# Tuning a minibinder against an NTF2-related export protein

The target is an NTF2-related export protein from Brachionus, possibly a single domain of it.

Target sequence: MTDKLTVDQGREIGNAFVQAYYNIFDNGPRENLSNFYVPDSETSQMSFEGNLVKGQQAIVEKLRNLSFQKVTRMITAVDTQTTVENGIMIYVIGRLQTDSDPAHSFTQSFYLRNSNNTWFILNESFRLLVHNI

Starting binder: SNPRAARLFKLLKRLAKGNFFREALLDVIANKYANILEKASSGEASEEEIEEEYRKLIKQMKRYIRLILRLNRRSGGDDDDDFDDFDL

Backbone model:
Amino acid sequence: MTDKLTVDQGREIGNAFVQAYYNIFDNGPRENLSNFYVPDSETSQMSFEGNLVKGQQAIVEKLRNLSFQKVTRMITAVDTQTTVENGIMIYVIGRLQTDSDPAHSFTQSFYLRNSNNTWFILNESFRLLVHNI
Amino acid sequence: SNPRAARLFKLLKRLAKGNFFREALLDVIANKYANILEKASSGEASEEEIEEEYRKLIKQMKRYIRLILRLNRRSGGDDDDDFDDFDL
Repeated sequence: MTDKLTVDQGREIGNAFVQAYYNIFDNGPRENLSNFYVPDSETSQMSFEGNLVKGQQAIVEKLRNLSFQKVTRMITAVDTQTTVENGIMIYVIGRLQTDSDPAHSFTQSFYLRNSNNTWFILNESFRLLVHNI
Repeated sequence: SNPRAARLFKLLKRLAKGNFFREALLDVIANKYANILEKASSGEASEEEIEEEYRKLIKQMKRYIRLILRLNRRSGGDDDDDFDDFDL
């Protein structure tokens, strides 16, 4: 990618990414998310409820071992920013329900970089907002 | 059925082949398209509701196709405004 991303391009890519990611995450199988992560042992990093996991295979293993199967999701907002290195920062706020459990608010962030005409997650964080009022 | 949606879906399928990110976008579209077809076949939705669903799907497919084509234009020399050619 030789040109700097515009704000509109970053927003369009970010929105498309979020739809693609959650389509696979929510409906499974979650190991199909593997191609979103850089194929090595340490470049991609995921903080899941505060626990840091590094590398494509470890991240996919974490996702595969989550105890719930289906997610019903309602997205409230998706905010994007482009970076000076042509990366895309994405912040998602919404609600989700896993299987038959009560619904919870969540936040999730992604940092994307382009390599070989595809977008990879370098950094990701996820939190359920389970704190009462 | 919607002939314009079918033509755009075929184009998106061709553009997505061999690229994981694009194929993931295609899967988003495919799931939405299948839901529209199910609603239409069930008779639970009105003809106007089905047409509105197709309009939204077509708009989303156009956004994805435009996104894919802009990323391909970085090669130089082949720059043109083909996005509007896919309205038909």

All structures and binding outcomes here come from computation rather than experiment.

## Trial 1: F20P

Problem: What does F20P do in the binder's second helix?

Solution: It is predicted to boost binding greatly. Phe20 lies against target Asn35 and Phe36, whereas Pro20 keeps only Asn35. Binder Ala24 now meets target Phe36, and the backbone of binder Phe21 hydrogen-bonds to target Thr118, suggesting that compact proline lets the helix settle closer. This design becomes the template, the running best on which mutations are made.

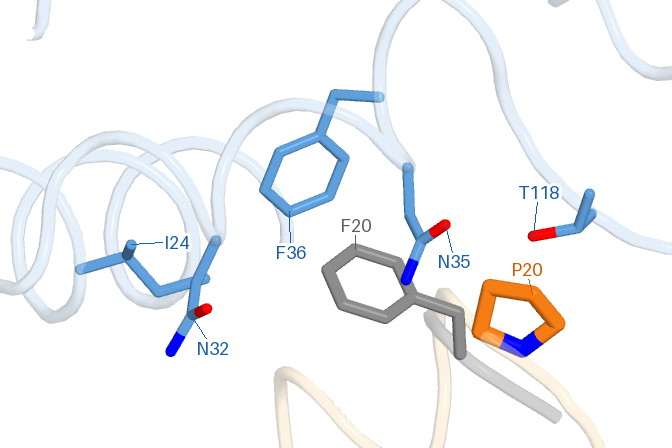
F20P, with the old side chain gray, the new one orange and target residues, including Asn35, Phe36 and Thr118, blue. Throughout, dashed lines are the polar contacts of just the one model drawn; the text counts only contacts that most of the models share.

## Trial 2: R22K and R70A

Problem: How do R22K in helix 2 and R70A in helix 3 fare together?

Solution: The pair is expected to reduce affinity. Binder position 22 only grazes target Asn117 either way, but Ala70 loses arginine's salt bridge to target Glu12. That loss may outweigh a new hydrogen bond from binder Arg74 to target Gln9, though neither mutation is tested alone.

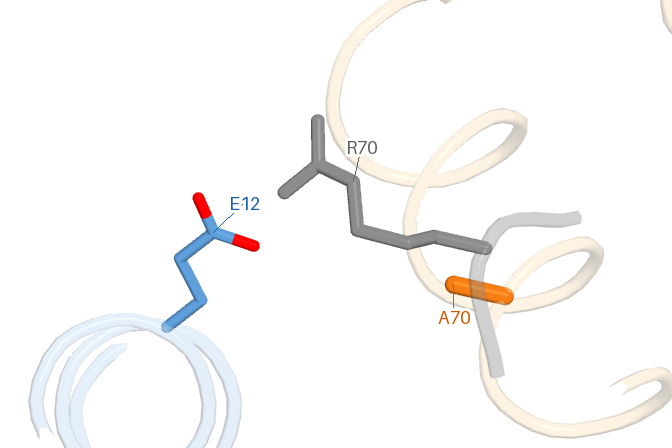
R70A beside target Glu12.

## Trial 3: A24K

Problem: What follows from A24K in helix 2?

Solution: This is predicted to diminish binding sharply. Binder Ala24 rests against target Phe36, while the lysine variant has no reliable bound arrangement. A long, charged side chain probably fits poorly against that aromatic ring.

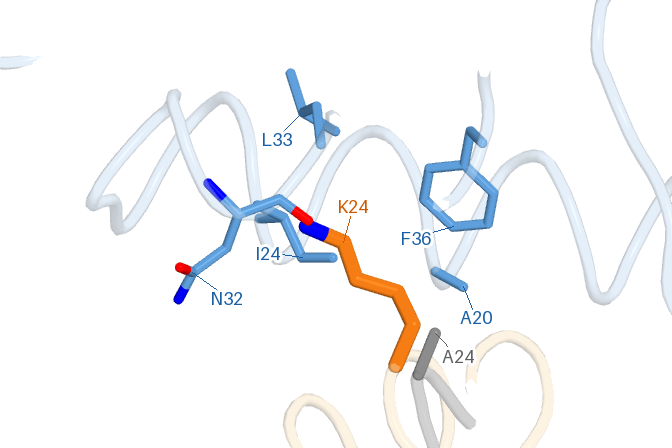
A24K overlaid on the template's pose, near target Ile24 and Phe36.

## Trial 4: L25Y

Problem: How does helix 2 respond to L25Y?

Solution: Tyrosine is expected to reduce affinity. It keeps leucine's contact with target Ala16 and adds Gln19. Other contacts appear too, but binder Phe21, Asp27 and Tyr64 lose their hydrogen bonds to target Thr118, Asn23 and Gln19, respectively. The larger ring may nudge the interface out of alignment.

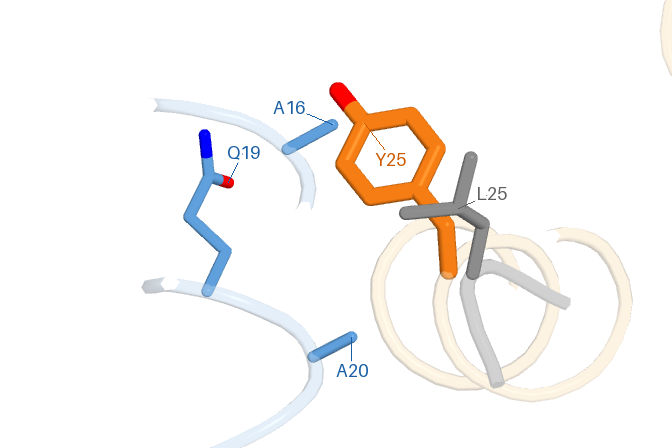
L25Y with target Ala16, Gln19 and Ala20.

## Trial 5: F21Y and L71M

Problem: What happens with F21Y in helix 2 and L71M in helix 3?

Solution: Together they are predicted to diminish binding severely. In the template, Phe21 nestles against target Phe17, Thr118 and Trp119, and binder Leu71 against target Ile13. The variant cannot be placed with confidence. Burying tyrosine's hydroxyl could be costly, but the flexible methionine may also contribute.

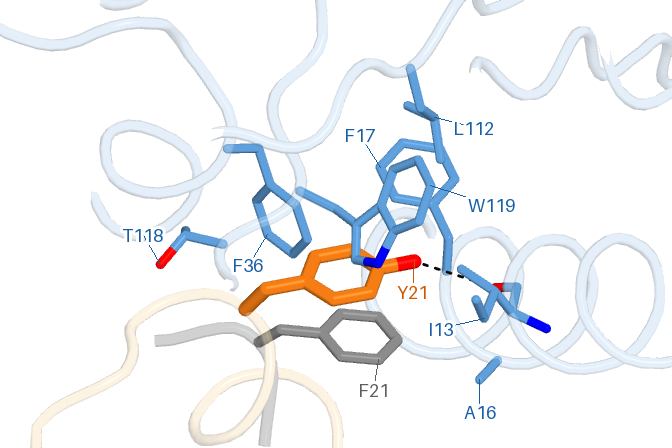
F21Y among target Phe17, Thr118 and Trp119.

## Trial 6: P20A

Problem: How does alanine compare with proline in P20A?

Solution: The swap is expected to reduce affinity greatly. Both residues touch target Asn35, so the contacts do not explain the difference. Small size alone seems insufficient, and proline's constrained backbone may be what matters.

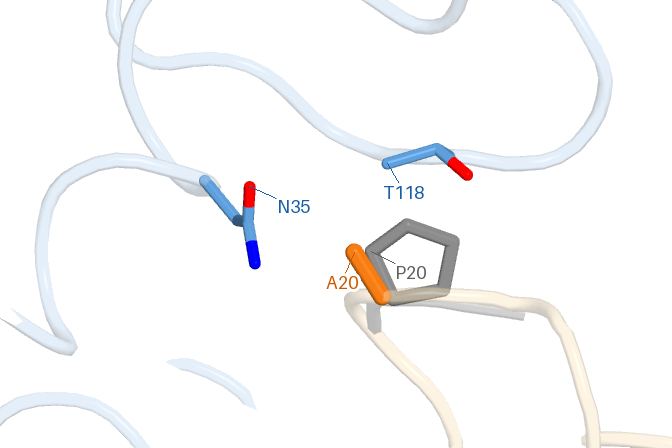
P20A near target Asn35 and Thr118.

## Trial 7: A24Y and L67F

Problem: What comes of adding rings to helices 2 and 3 with A24Y and L67F?

Solution: They are predicted to diminish binding steeply. Binder Ala24 originally meets target Phe36, and binder Leu67 meets target Glu12 and Ile13. No convincing complex emerges afterward, perhaps because either ring, or both, crowds the interface.

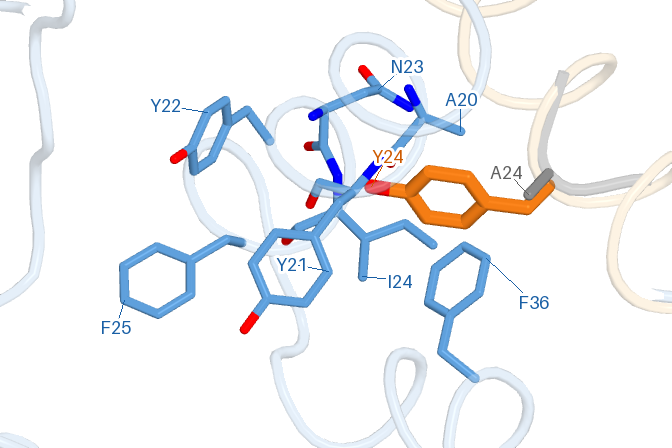
A24Y overlaid on the template's pose, near target Ala20, Ile24 and Phe36.

## Trial 8: R22Y and N31D

Problem: What is the effect of R22Y and N31D in helix 2?

Solution: Predicted affinity is essentially unchanged, so the template stays. Binder Tyr22 hydrogen-bonds to target Asn117, which arginine only brushes, and binder Asp31 preserves asparagine's bond to target Asn23. Elsewhere, hydrogen bonds form to target Asn117 and Gln9 while others to Thr118 and Asn23 break, so the changes may cancel.

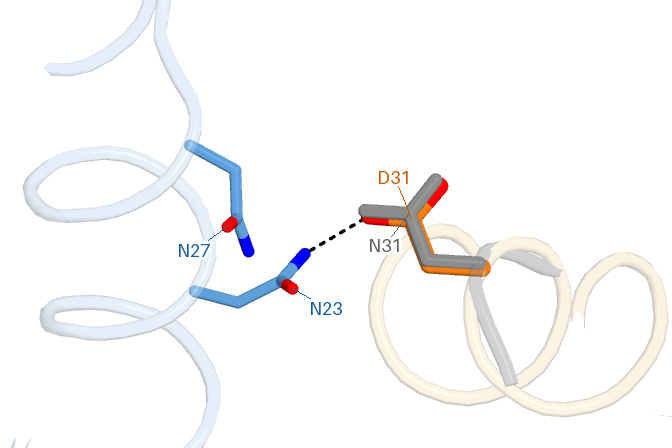
N31D with target Asn23 and Asn27.

## Trial 9: R22D and V28A

Problem: Where do R22D and V28A, both in helix 2, lead?

Solution: The combination is expected to reduce affinity sharply. Binder Val28 sits against target Ala20 and Asn23, while binder Arg22 hardly reaches the target. The variant's placement is uncertain. Lost valine packing is a plausible cause, although the charge reversal cannot be excluded.

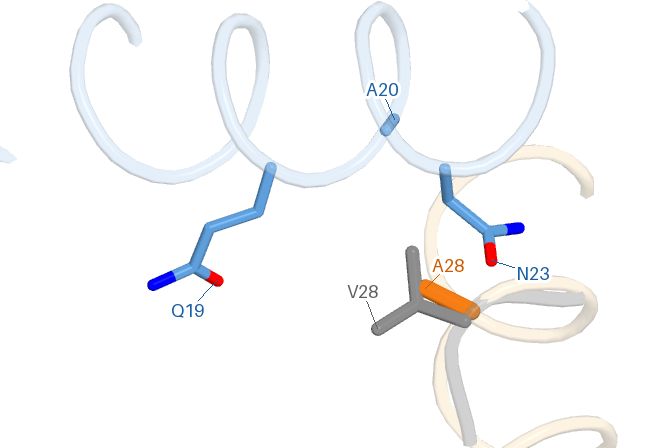
V28A overlaid on the template's pose, near target Ala20 and Asn23.

## Trial 10: L67E

Problem: What does L67E do in helix 3?

Solution: Glutamate is predicted to diminish binding greatly. Binder Leu67 leans on target Glu12 and Ile13, and its replacement leaves no dependable binding mode. The acid probably sacrifices hydrophobic packing while repelling Glu12.

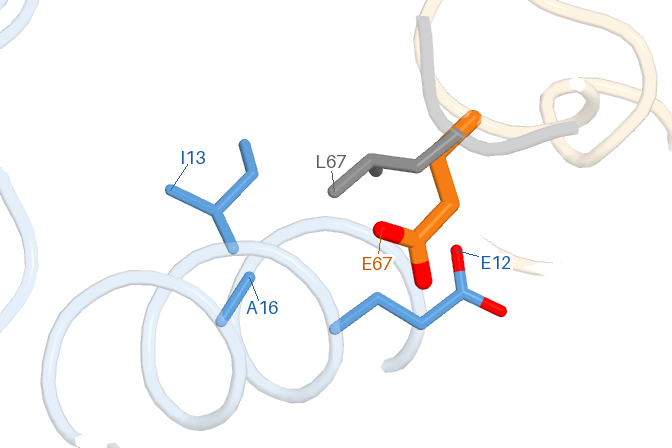
L67E overlaid on the template's pose, near target Glu12 and Ile13.

## Trial 11: F21K

Problem: How does the binder take to F21K in helix 2?

Solution: The mutation is expected to reduce affinity drastically. The ring that fits against target Phe17 and Trp119 is gone, and no well-defined complex remains. This aromatic patch likely offers little compensation for burying a charge.

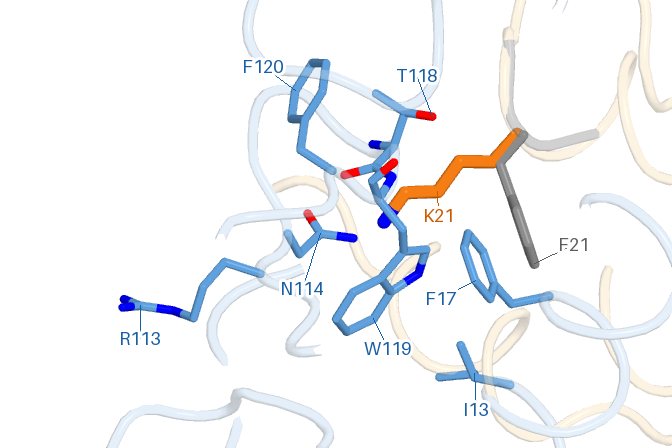
F21K overlaid on the template's pose, near target Phe17 and Trp119.

## Trial 12: R70E and D87G

Problem: What results from R70E in helix 3 and D87G in the tail?

Solution: The pair is expected to enhance affinity, and both mutations enter the template. Binder position 70 trades its salt bridge with target Glu12 for a hydrogen bond to target Gln9. Binder Arg63 takes over the bridge, a replacement absent in trial 2, and binder Arg74 also bonds to Gln9. Binder position 87 has no lasting target contact either way, so R70E is the likelier contributor, though it is not isolated.

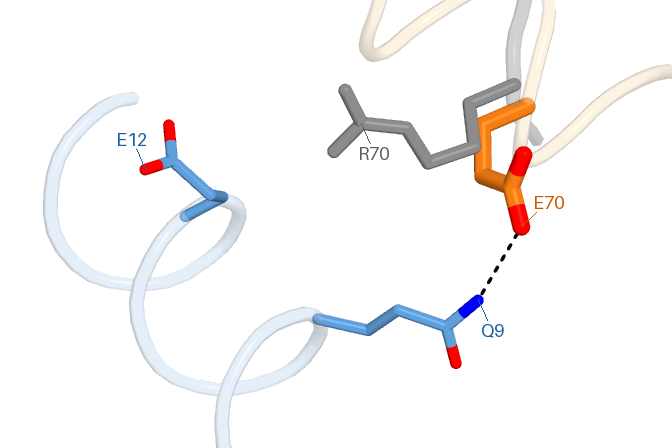
R70E with target Gln9 and Glu12.

## Trial 13: R74L

Problem: How does R74L in helix 3 play out?

Solution: Leucine is predicted to boost binding and joins the template. Binder Arg74 touches target Met1, Asp3, Leu5 and Gln9, hydrogen-bonding to Gln9 and the backbone of Asp3 and Lys4. Leu74 merely rests on target Asp3. Contacts alone do not explain the gain, but pinning down the target's terminal loop may carry a cost.

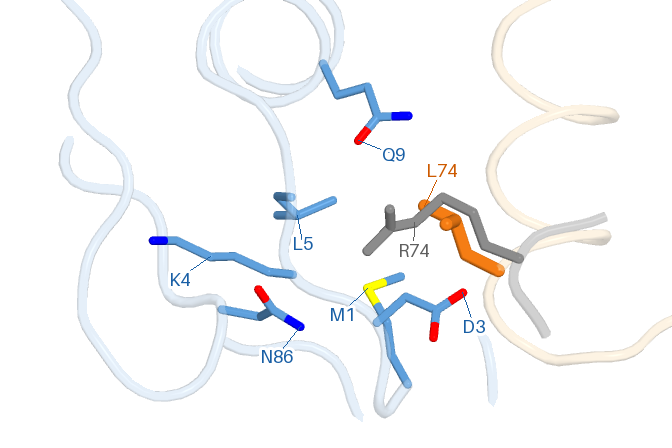
R74L near target Met1, Asp3, Lys4, Leu5 and Gln9.

## Trial 14: F21W

Problem: What difference does a larger ring, F21W, make in helix 2?

Solution: It is expected to reduce affinity. Tryptophan retains phenylalanine's contacts with target Phe17, Thr118 and Trp119 and reaches Ile13, but the backbone hydrogen bond to Thr118 disappears. Its bulk may hold the binder's backbone too far away.

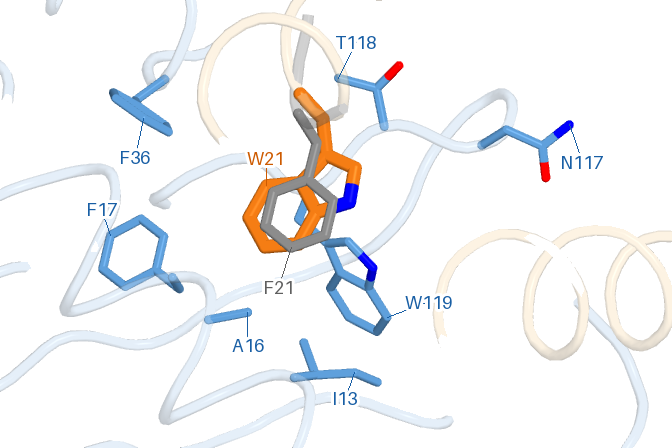
F21W among target Ile13, Phe17, Thr118 and Trp119.

## Trial 15: Y64R

Problem: What happens when helix 3 receives Y64R?

Solution: Arginine is predicted to diminish binding severely. Binder Tyr64 covers target Ala16, whereas the variant finds no trustworthy placement. A flat ring probably suits that small nonpolar surface better than a flexible, charged chain.

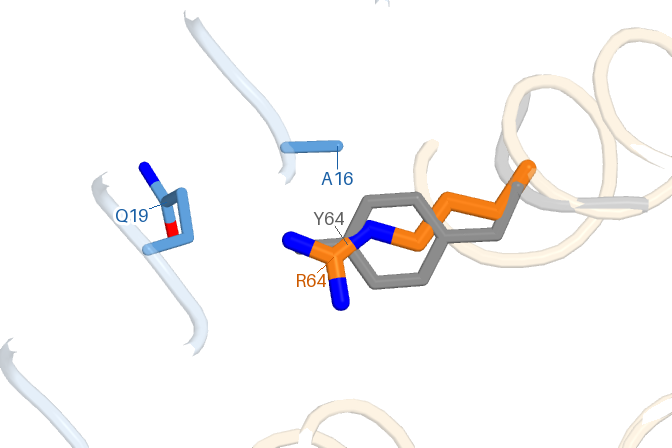
Y64R overlaid on the template's pose, near target Ala16 and Gln19.

## Trial 16: F21I

Problem: How does a branched side chain, F21I, perform in helix 2?

Solution: This is expected to reduce affinity greatly. Phenylalanine's fit against target Phe17 and Trp119 gives way to an unresolved complex. Since tryptophan costs less than isoleucine or lysine, the site seems to need aromatic shape as well as hydrophobicity.

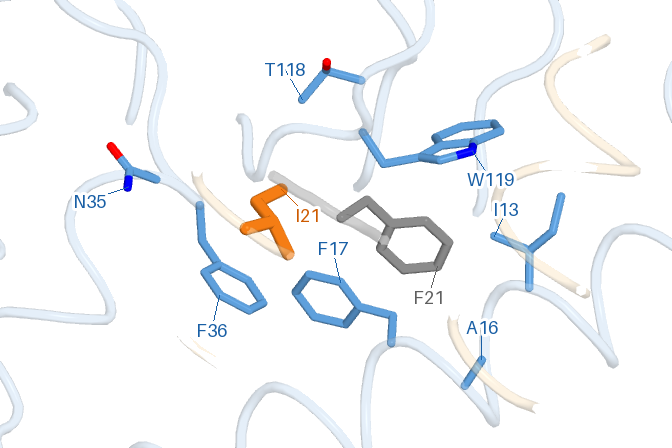
F21I among target Phe17, Phe36 and Trp119.

## Trial 17: Q60D

Problem: What does Q60D change in helix 3?

Solution: Aspartate is predicted to diminish binding. Binder Gln60 only skims target Gln19, and the shorter Asp60 makes no consistent contact. So faint a contact explains little, and aspartate's low helix propensity may contribute.

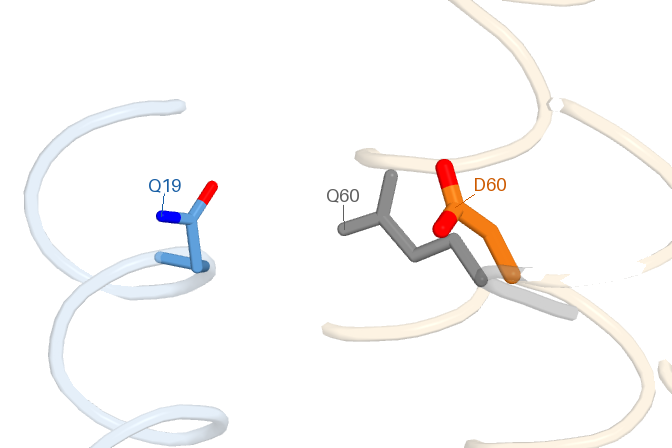
Q60D beside target Gln19.

## What this target wants

The best design carries F20P, R70E, R74L and D87G. Together they are predicted to boost binding greatly over the start, with a confidently modelled interface.

Final binder: SNPRAARLFKLLKRLAKGNPFREALLDVIANKYANILEKASSGEASEEEIEEEYRKLIKQMKRYIRLILELNRLSGGDDDDDFDDFGL

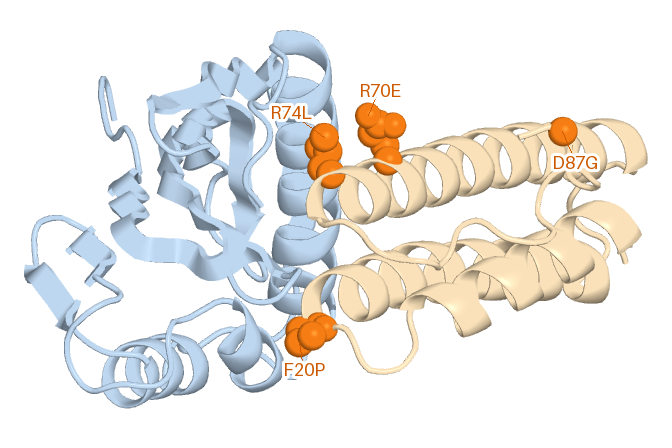
The final complex, with the target pale blue, the binder pale orange and side chains that differ from the start as orange spheres.

In binder helix 2, the predictions favor proline at 20 beside target Asn35, and phenylalanine at 21 against target Phe17 and Trp119, its backbone bonded to Thr118. Modest nonpolar side chains follow: binder Ala24 on target Phe36, binder Leu25 on target Ala16, and binder Val28 on target Ala20. Polar binder residues Asp27 and Asn31 hydrogen-bond to target Asn23.

In helix 3, they favor binder Tyr64 over target Ala16, leucines at 67 and 71 against target Ile13, and leucine at 74 by the target's terminal loop. Alongside these, binder Arg63 pairs with target Glu12, and binder Glu70 with target Gln9.

The predictions argue against the charges tried at binder positions 21, 24, 60, 64 and 67, and against giving up Pro20. They also disfavor extra bulk at 21 or 25, which adds contacts but costs the backbone hydrogen bond to target Thr118.